The target was a four helix bundle protein from Cytophagales, or possibly one domain of it: MSSLFSYTTIQWYRKQLLFAIHMQVAAIRQALRDSDDAGLTESQINGLLARLGFLLEIVRKLDS

The starting design was an 89-residue minibinder: DEIEEIIEILDELLESDSSDDLSDEQRDFIKRFKEIIRGNVEQKKALAKLPKVDPKDSKKIEERMSDFEKFDKTVGKLLRKLVAELQAE

Predicted structure:
Amino acid sequence: MSSLFSYTTIQWYRKQLLFAIHMQVAAIRQALRDSDDAGLTESQINGLLARLGFLLEIVRKLDS
Amino acid sequence: DEIEEIIEILDELLESDSSDDLSDEQRDFIKRFKEIIRGNVEQKKALAKLPKVDPKDSKKIEERMSDFEKFDKTVGKLLRKLVAELQAE
């Protein structure tokens, strides 16, 4: 009985995490799209790409 | 450092006798959440080592980068909520 309520809570946490991740992924993709006009350095671009890769790995862990 | 304290509380909860009330799915999710938070801390340390140079159009980039802080705030709130709920049981 209590596990039913806890399962619902787990799905709520999972959804909140996925939402926050997708928002940041979208923001990073937009920042990369703007990078040439904004004058970002190669190091800054590589940092954004590394963050993007990390977030996508979390999505895979949360979906499995 | 507050995050590390909360992670230690999670570790104690997972090893305690009260954790026997947790389902396998609950226990697995908590372990995955802990791994995500630790990975986030390490990834942020790697980002902090990069040279900090103001971009040519910092307003455009700053608006998009504000979501980095929102992600961290969201994860922190979720972590504190989870610990509070587990400690209340």

The site was a largely helical face of the target, with I10, Y13 and L17 toward one end, I21 and R51 near the middle, and A31, L40 and Q44 toward the other. The binder met it with its third and fourth helices. All structures and effects here came from computational prediction, and real binding may differ.

We began with K60L+L78Y+L82I, after which predicted binding was far weaker. The model could not place this binder reliably. Binder L78 had nestled among target W12, Y13, Q16 and L17, with L82 also against Y13, so a bulkier ring or a differently branched side chain may have fitted poorly.

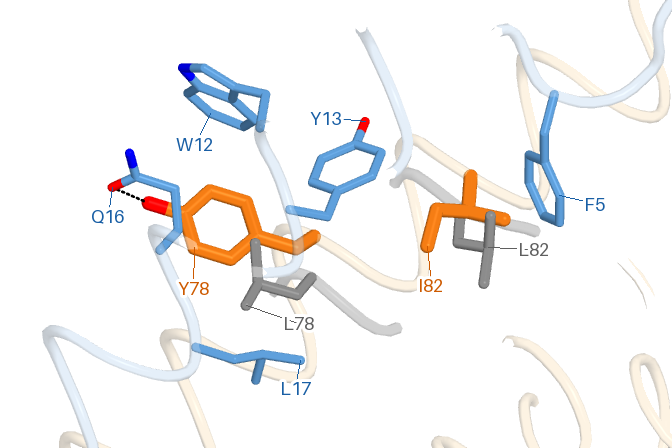
Binder L78Y+L82I near target W12, Y13, Q16 and L17, with old side chains gray, new ones orange and target residues blue. Dashes in these pictures mark polar contacts in a single prediction; only those that persist from model to model count as bonds in the text.

Once F29N+K56H+K60R was made in the starting design, the predicted interaction was severely undermined. No dependable pose emerged. Binder F29 had covered target I10, Y13 and L17, a greasy patch that a small polar asparagine would probably serve badly, though the other mutations may have contributed.

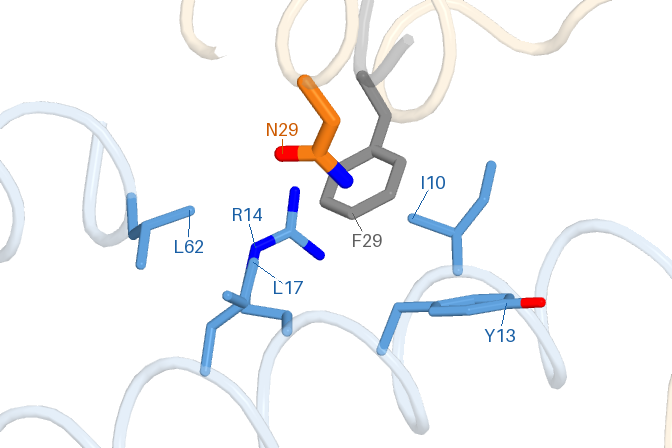
Binder F29N, overlaid on the starting pose, near target I10, Y13 and L17.

There was reason to expect that R32S+N40E made binding much weaker. Binder R32 had hydrogen-bonded to target K61 and S64, and binder N40 to target R51. Glutamate might seem a natural partner for that arginine, but the model found no convincing arrangement for the complex.

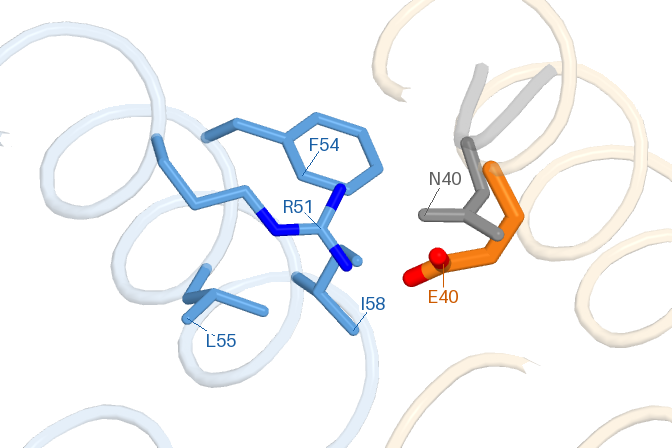
Binder N40E, overlaid on the starting pose, near target R51 and F54.

In the prediction, R32I+I36L+R64Y greatly strengthened binding. Binder I32 traded hydrogen bonds for packing against target I58, K61 and L62, while L36 turned toward target I21. Binder Y64 reached target I28 and L48, where the arginine had lain against Q30 and A31. Better burial of nonpolar surface was a plausible reason, and the three mutations went forward together as the current lead.

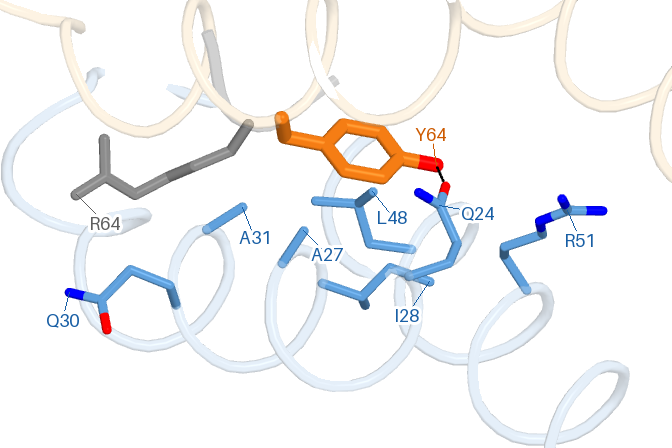
Binder R64Y near target I28, Q30, A31 and L48.

The binder bearing K60Y+Y64G was predicted to stick less well than the current lead. Binder Y60 touched target D34 just as the lysine had, but G64 lost hold of target I28 and L48. Glycine removes the ring and tends to destabilize helices, making it the likelier cause.

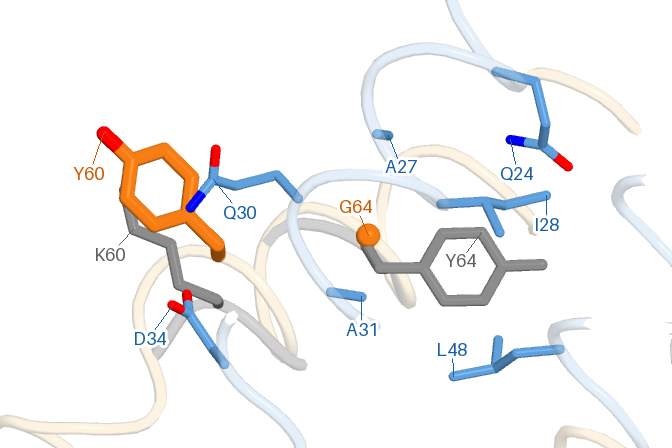
Binder K60Y+Y64G near target I28, D34 and L48.

Computed binding after F29W+P51E was far weaker. The pose became uncertain. Binder F29 had been surrounded by target F5, I10, Y13, R14, L17 and L62, perhaps leaving no room for tryptophan. Binder P51 had only grazed target Q44, although replacing a proline could also have altered its loop.

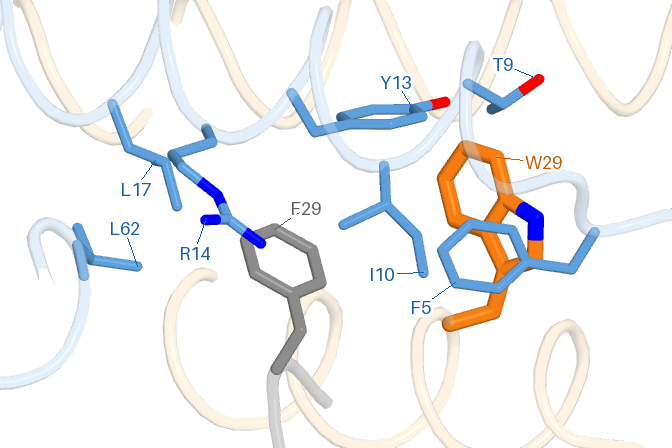
Binder F29W, overlaid on the lead's pose, near target I10, Y13, L17 and L62.

With L13F+L50I, the modelled interaction was strengthened. The contacts did not explain why: binder position 13, in the first helix, had no lasting contact before or after, and I50 touched target Q44 less than the leucine had. Both mutations joined the current lead.

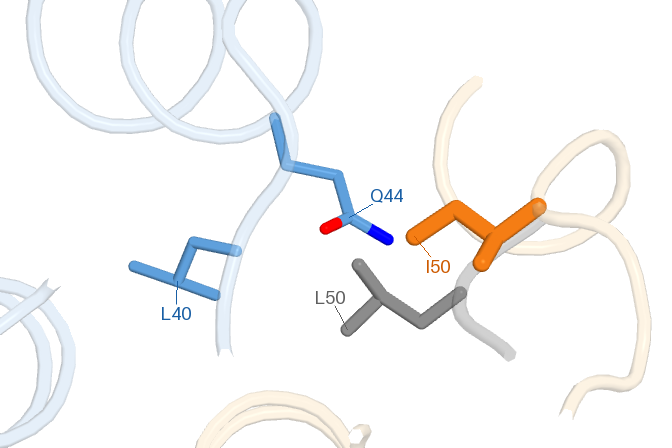
Binder L50I near target L40 and Q44.

We could expect E35R+I61M to make binding much weaker. The model lost confidence in the placement. Binder E35 had formed a salt bridge with target K61, so arginine would have brought two positive charges together. Methionine might also have disturbed the fit of binder I61 against target L40 and Q44.

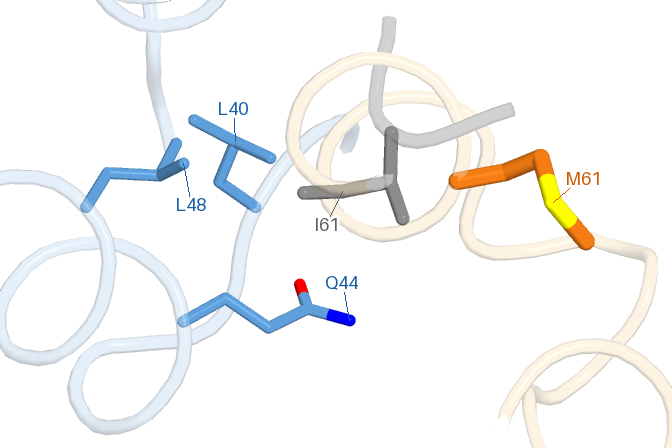
Binder I61M, overlaid on the lead's pose, near target L40, Q44 and L48.

According to the model, I61V+F68V+L82V weakened binding sharply. Binder V61 only brushed target L40 and Q44, V68 stayed marginal, and V82 kept touching target Y13 without the backbone hydrogen bond. Binder Y64 also lost its hydrogen bond to target Q24. Three smaller side chains together may have loosened the fourth helix.

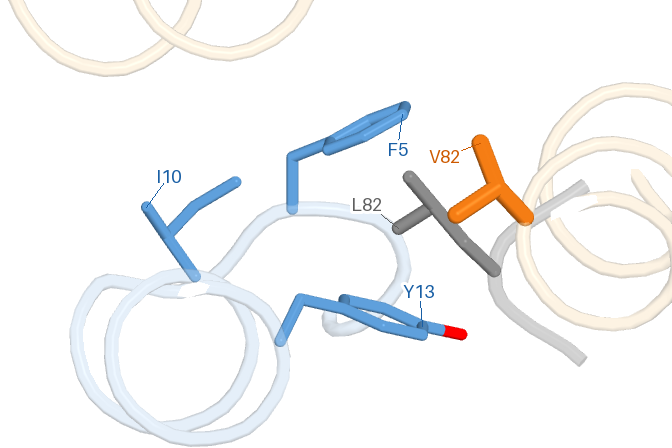
Binder L82V near target F5, I10 and Y13.

The binder carrying F71Y+L82V was expected to stick about as well as the current lead. It adopted a different pose, however. Binder Y71 left the patch of target A20, I21 and Q24, and V82 merely skimmed target L17. This said little about tolerance in the original pose, and the lead stayed unchanged.

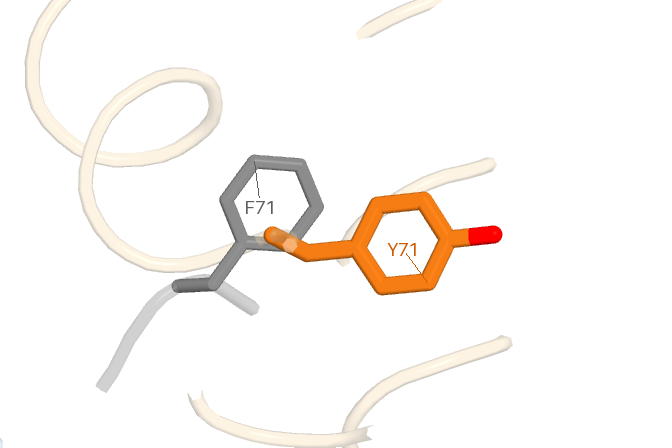
Binder F71Y, with the earlier binder overlaid on the new pose.

Predicted binding after Q43F+K49E was weaker. Binder F43 lay against target R51 as the glutamine had, and position 49 remained away from the target. More distant contacts shifted, with binder V75 leaving target L17 and binder E85 no longer packing against target Y13, but no clear cause stood out.

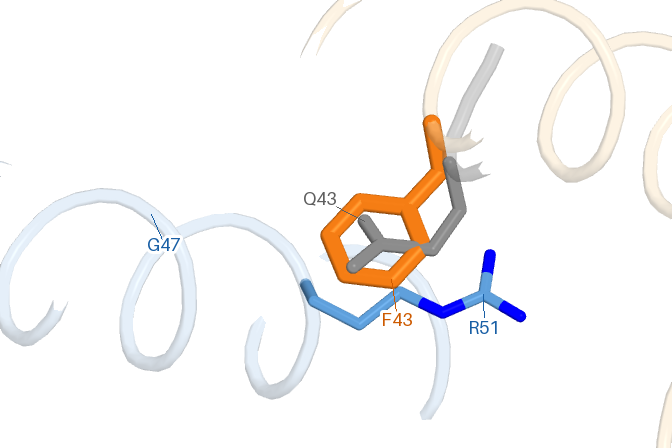
Binder Q43F near target G47 and R51.

Once Y64R+F68E was introduced, the computed interaction was undermined. Binder E68 gained a hydrogen bond to target Q24 and a salt bridge with target R51. Binder R64, though, gave up target Q24 and I28 and put its positive charge near that same R51. The new polar bonds apparently did not compensate.

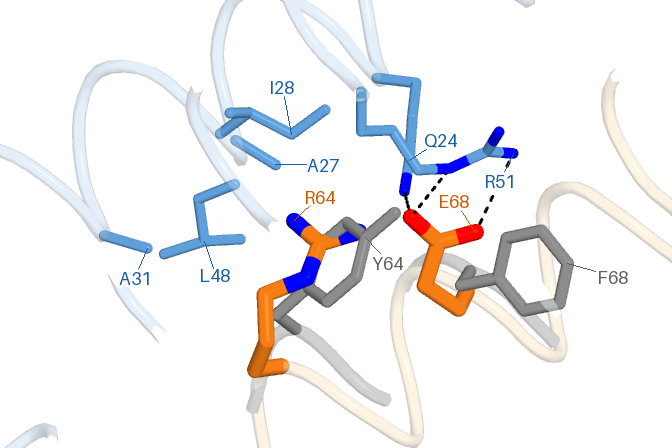
Binder Y64R+F68E near target Q24, I28, L48 and R51.

There were grounds to expect far weaker binding from F71K+V75E+L78Y. No reliable complex was found. Binder F71 had covered target A20, I21 and Q24, and V75 had met target L17, so two charges were being asked to occupy mostly nonpolar surroundings. L78Y again appeared in a poor design, but was never tested alone.

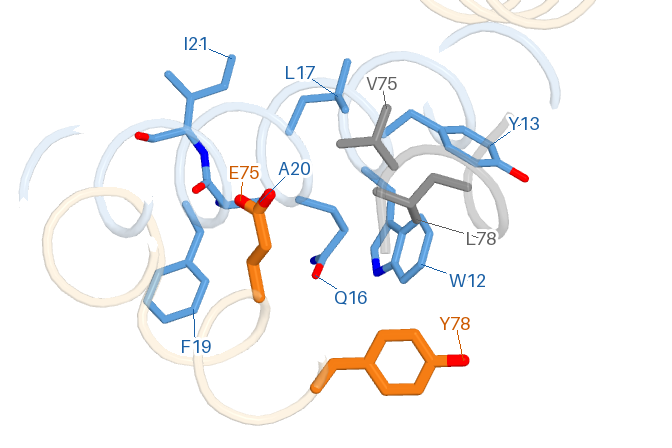
Binder L78Y+V75E, overlaid on the lead's pose, near target W12, Y13, Q16 and L17.

In the calculation, Q26E+F71Y+D72M greatly weakened binding. The pose shifted: binder E26 met target F5 instead of I10, Y71 moved toward target Q16 and F19, and M72 found target L17. Meanwhile binder I61 lost target L40 and Q44. Both designs with F71Y had moved, hinting that the added hydroxyl did not suit the original site.

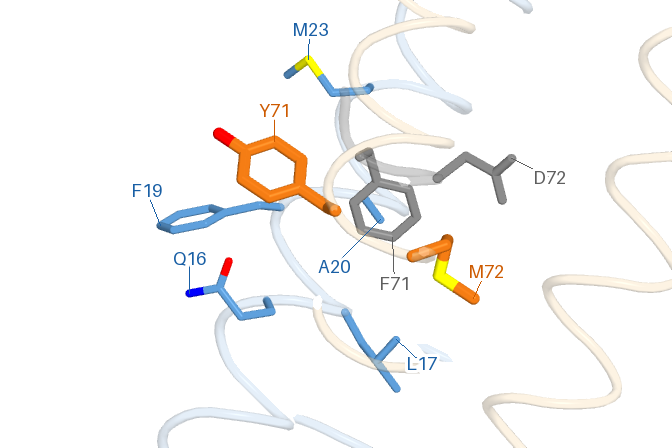
Binder F71Y+D72M, with the earlier binder overlaid on the new pose, near target Q16, L17, F19 and A20.

The binder with E25T+Q43A was predicted to stick far worse than the current lead. Its position could not be trusted. Binder E25 had hardly reached target R14, and alanine would have shortened the side chain resting on target R51, but these modest contacts did not readily explain so large a drop.

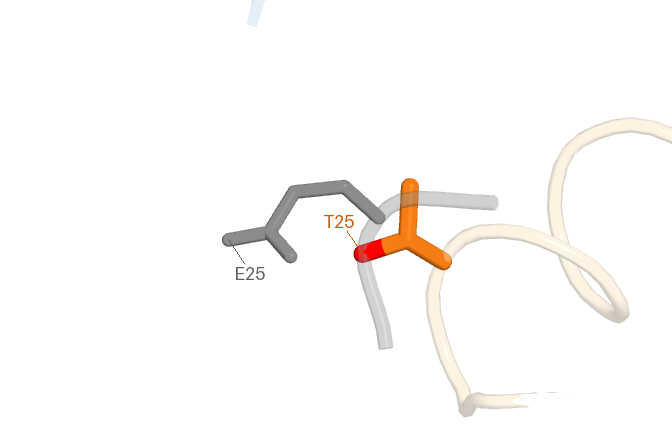
Binder E25T in close-up.

Modelled binding after F33E+E85Y was far weaker. The model settled on no credible pose. Binder F33 had rested on target L17, where a charge would probably be costly to bury, and replacing binder E85 put its hydrogen bond to target Y13 at risk.

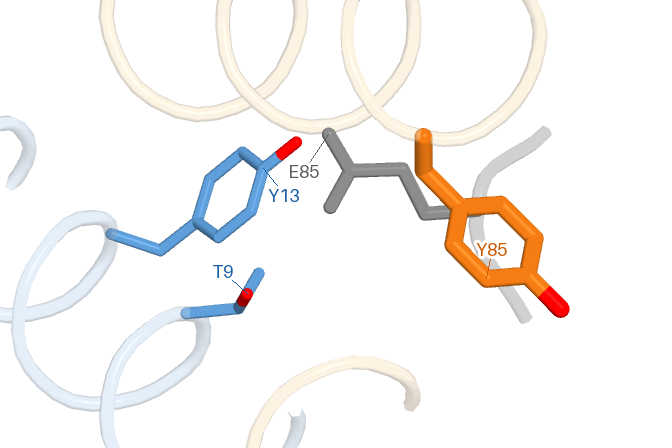
Binder E85Y, overlaid on the lead's pose, near target T9 and Y13.

The best design overall therefore carried R32I+I36L+R64Y and L13F+L50I. It had a confidently modelled interface and was predicted to bind far better than the start.

Its sequence was: DEIEEIIEILDEFLESDSSDDLSDEQRDFIKIFKELIRGNVEQKKALAKIPKVDPKDSKKIEEYMSDFEKFDKTVGKLLRKLVAELQAE

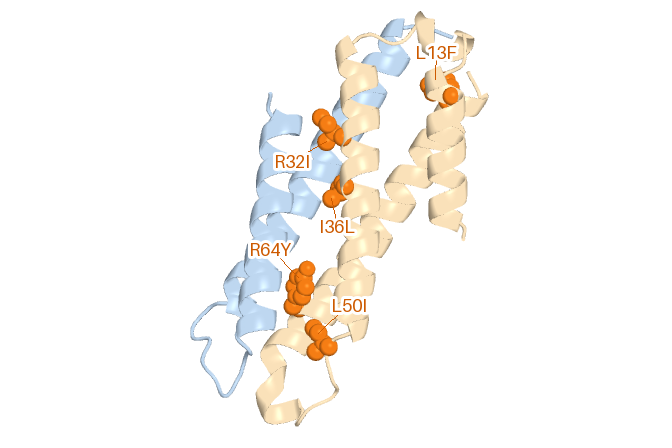
The whole final complex, with the target pale blue, the binder pale orange and side chains that differ from the start as orange spheres.

So what did this target want? With mutations always tested in groups, individual roles remained inferences, but the predictions favored a broad nonpolar surface along two helices. On the third helix, that meant binder F29 and F33 around target L17, and aliphatic side chains at binder 32 and 36 against target I58, L62 and I21. On the fourth, it meant binder I61 against target L40, tyrosine at binder 64 against target Q24, I28 and L48, binder F71 over target A20 and I21, and binder V75 and L78 beside target L17.

The favored polar partners were binder E35 for target K61, binder N40 and Q43 for target R51, and binder E85 for target Y13. The predictions argued against charges on the nonpolar patches, positive side chains beside target R51 or K61, larger rings at binder 29 and 78, and giving up the ring at binder 64.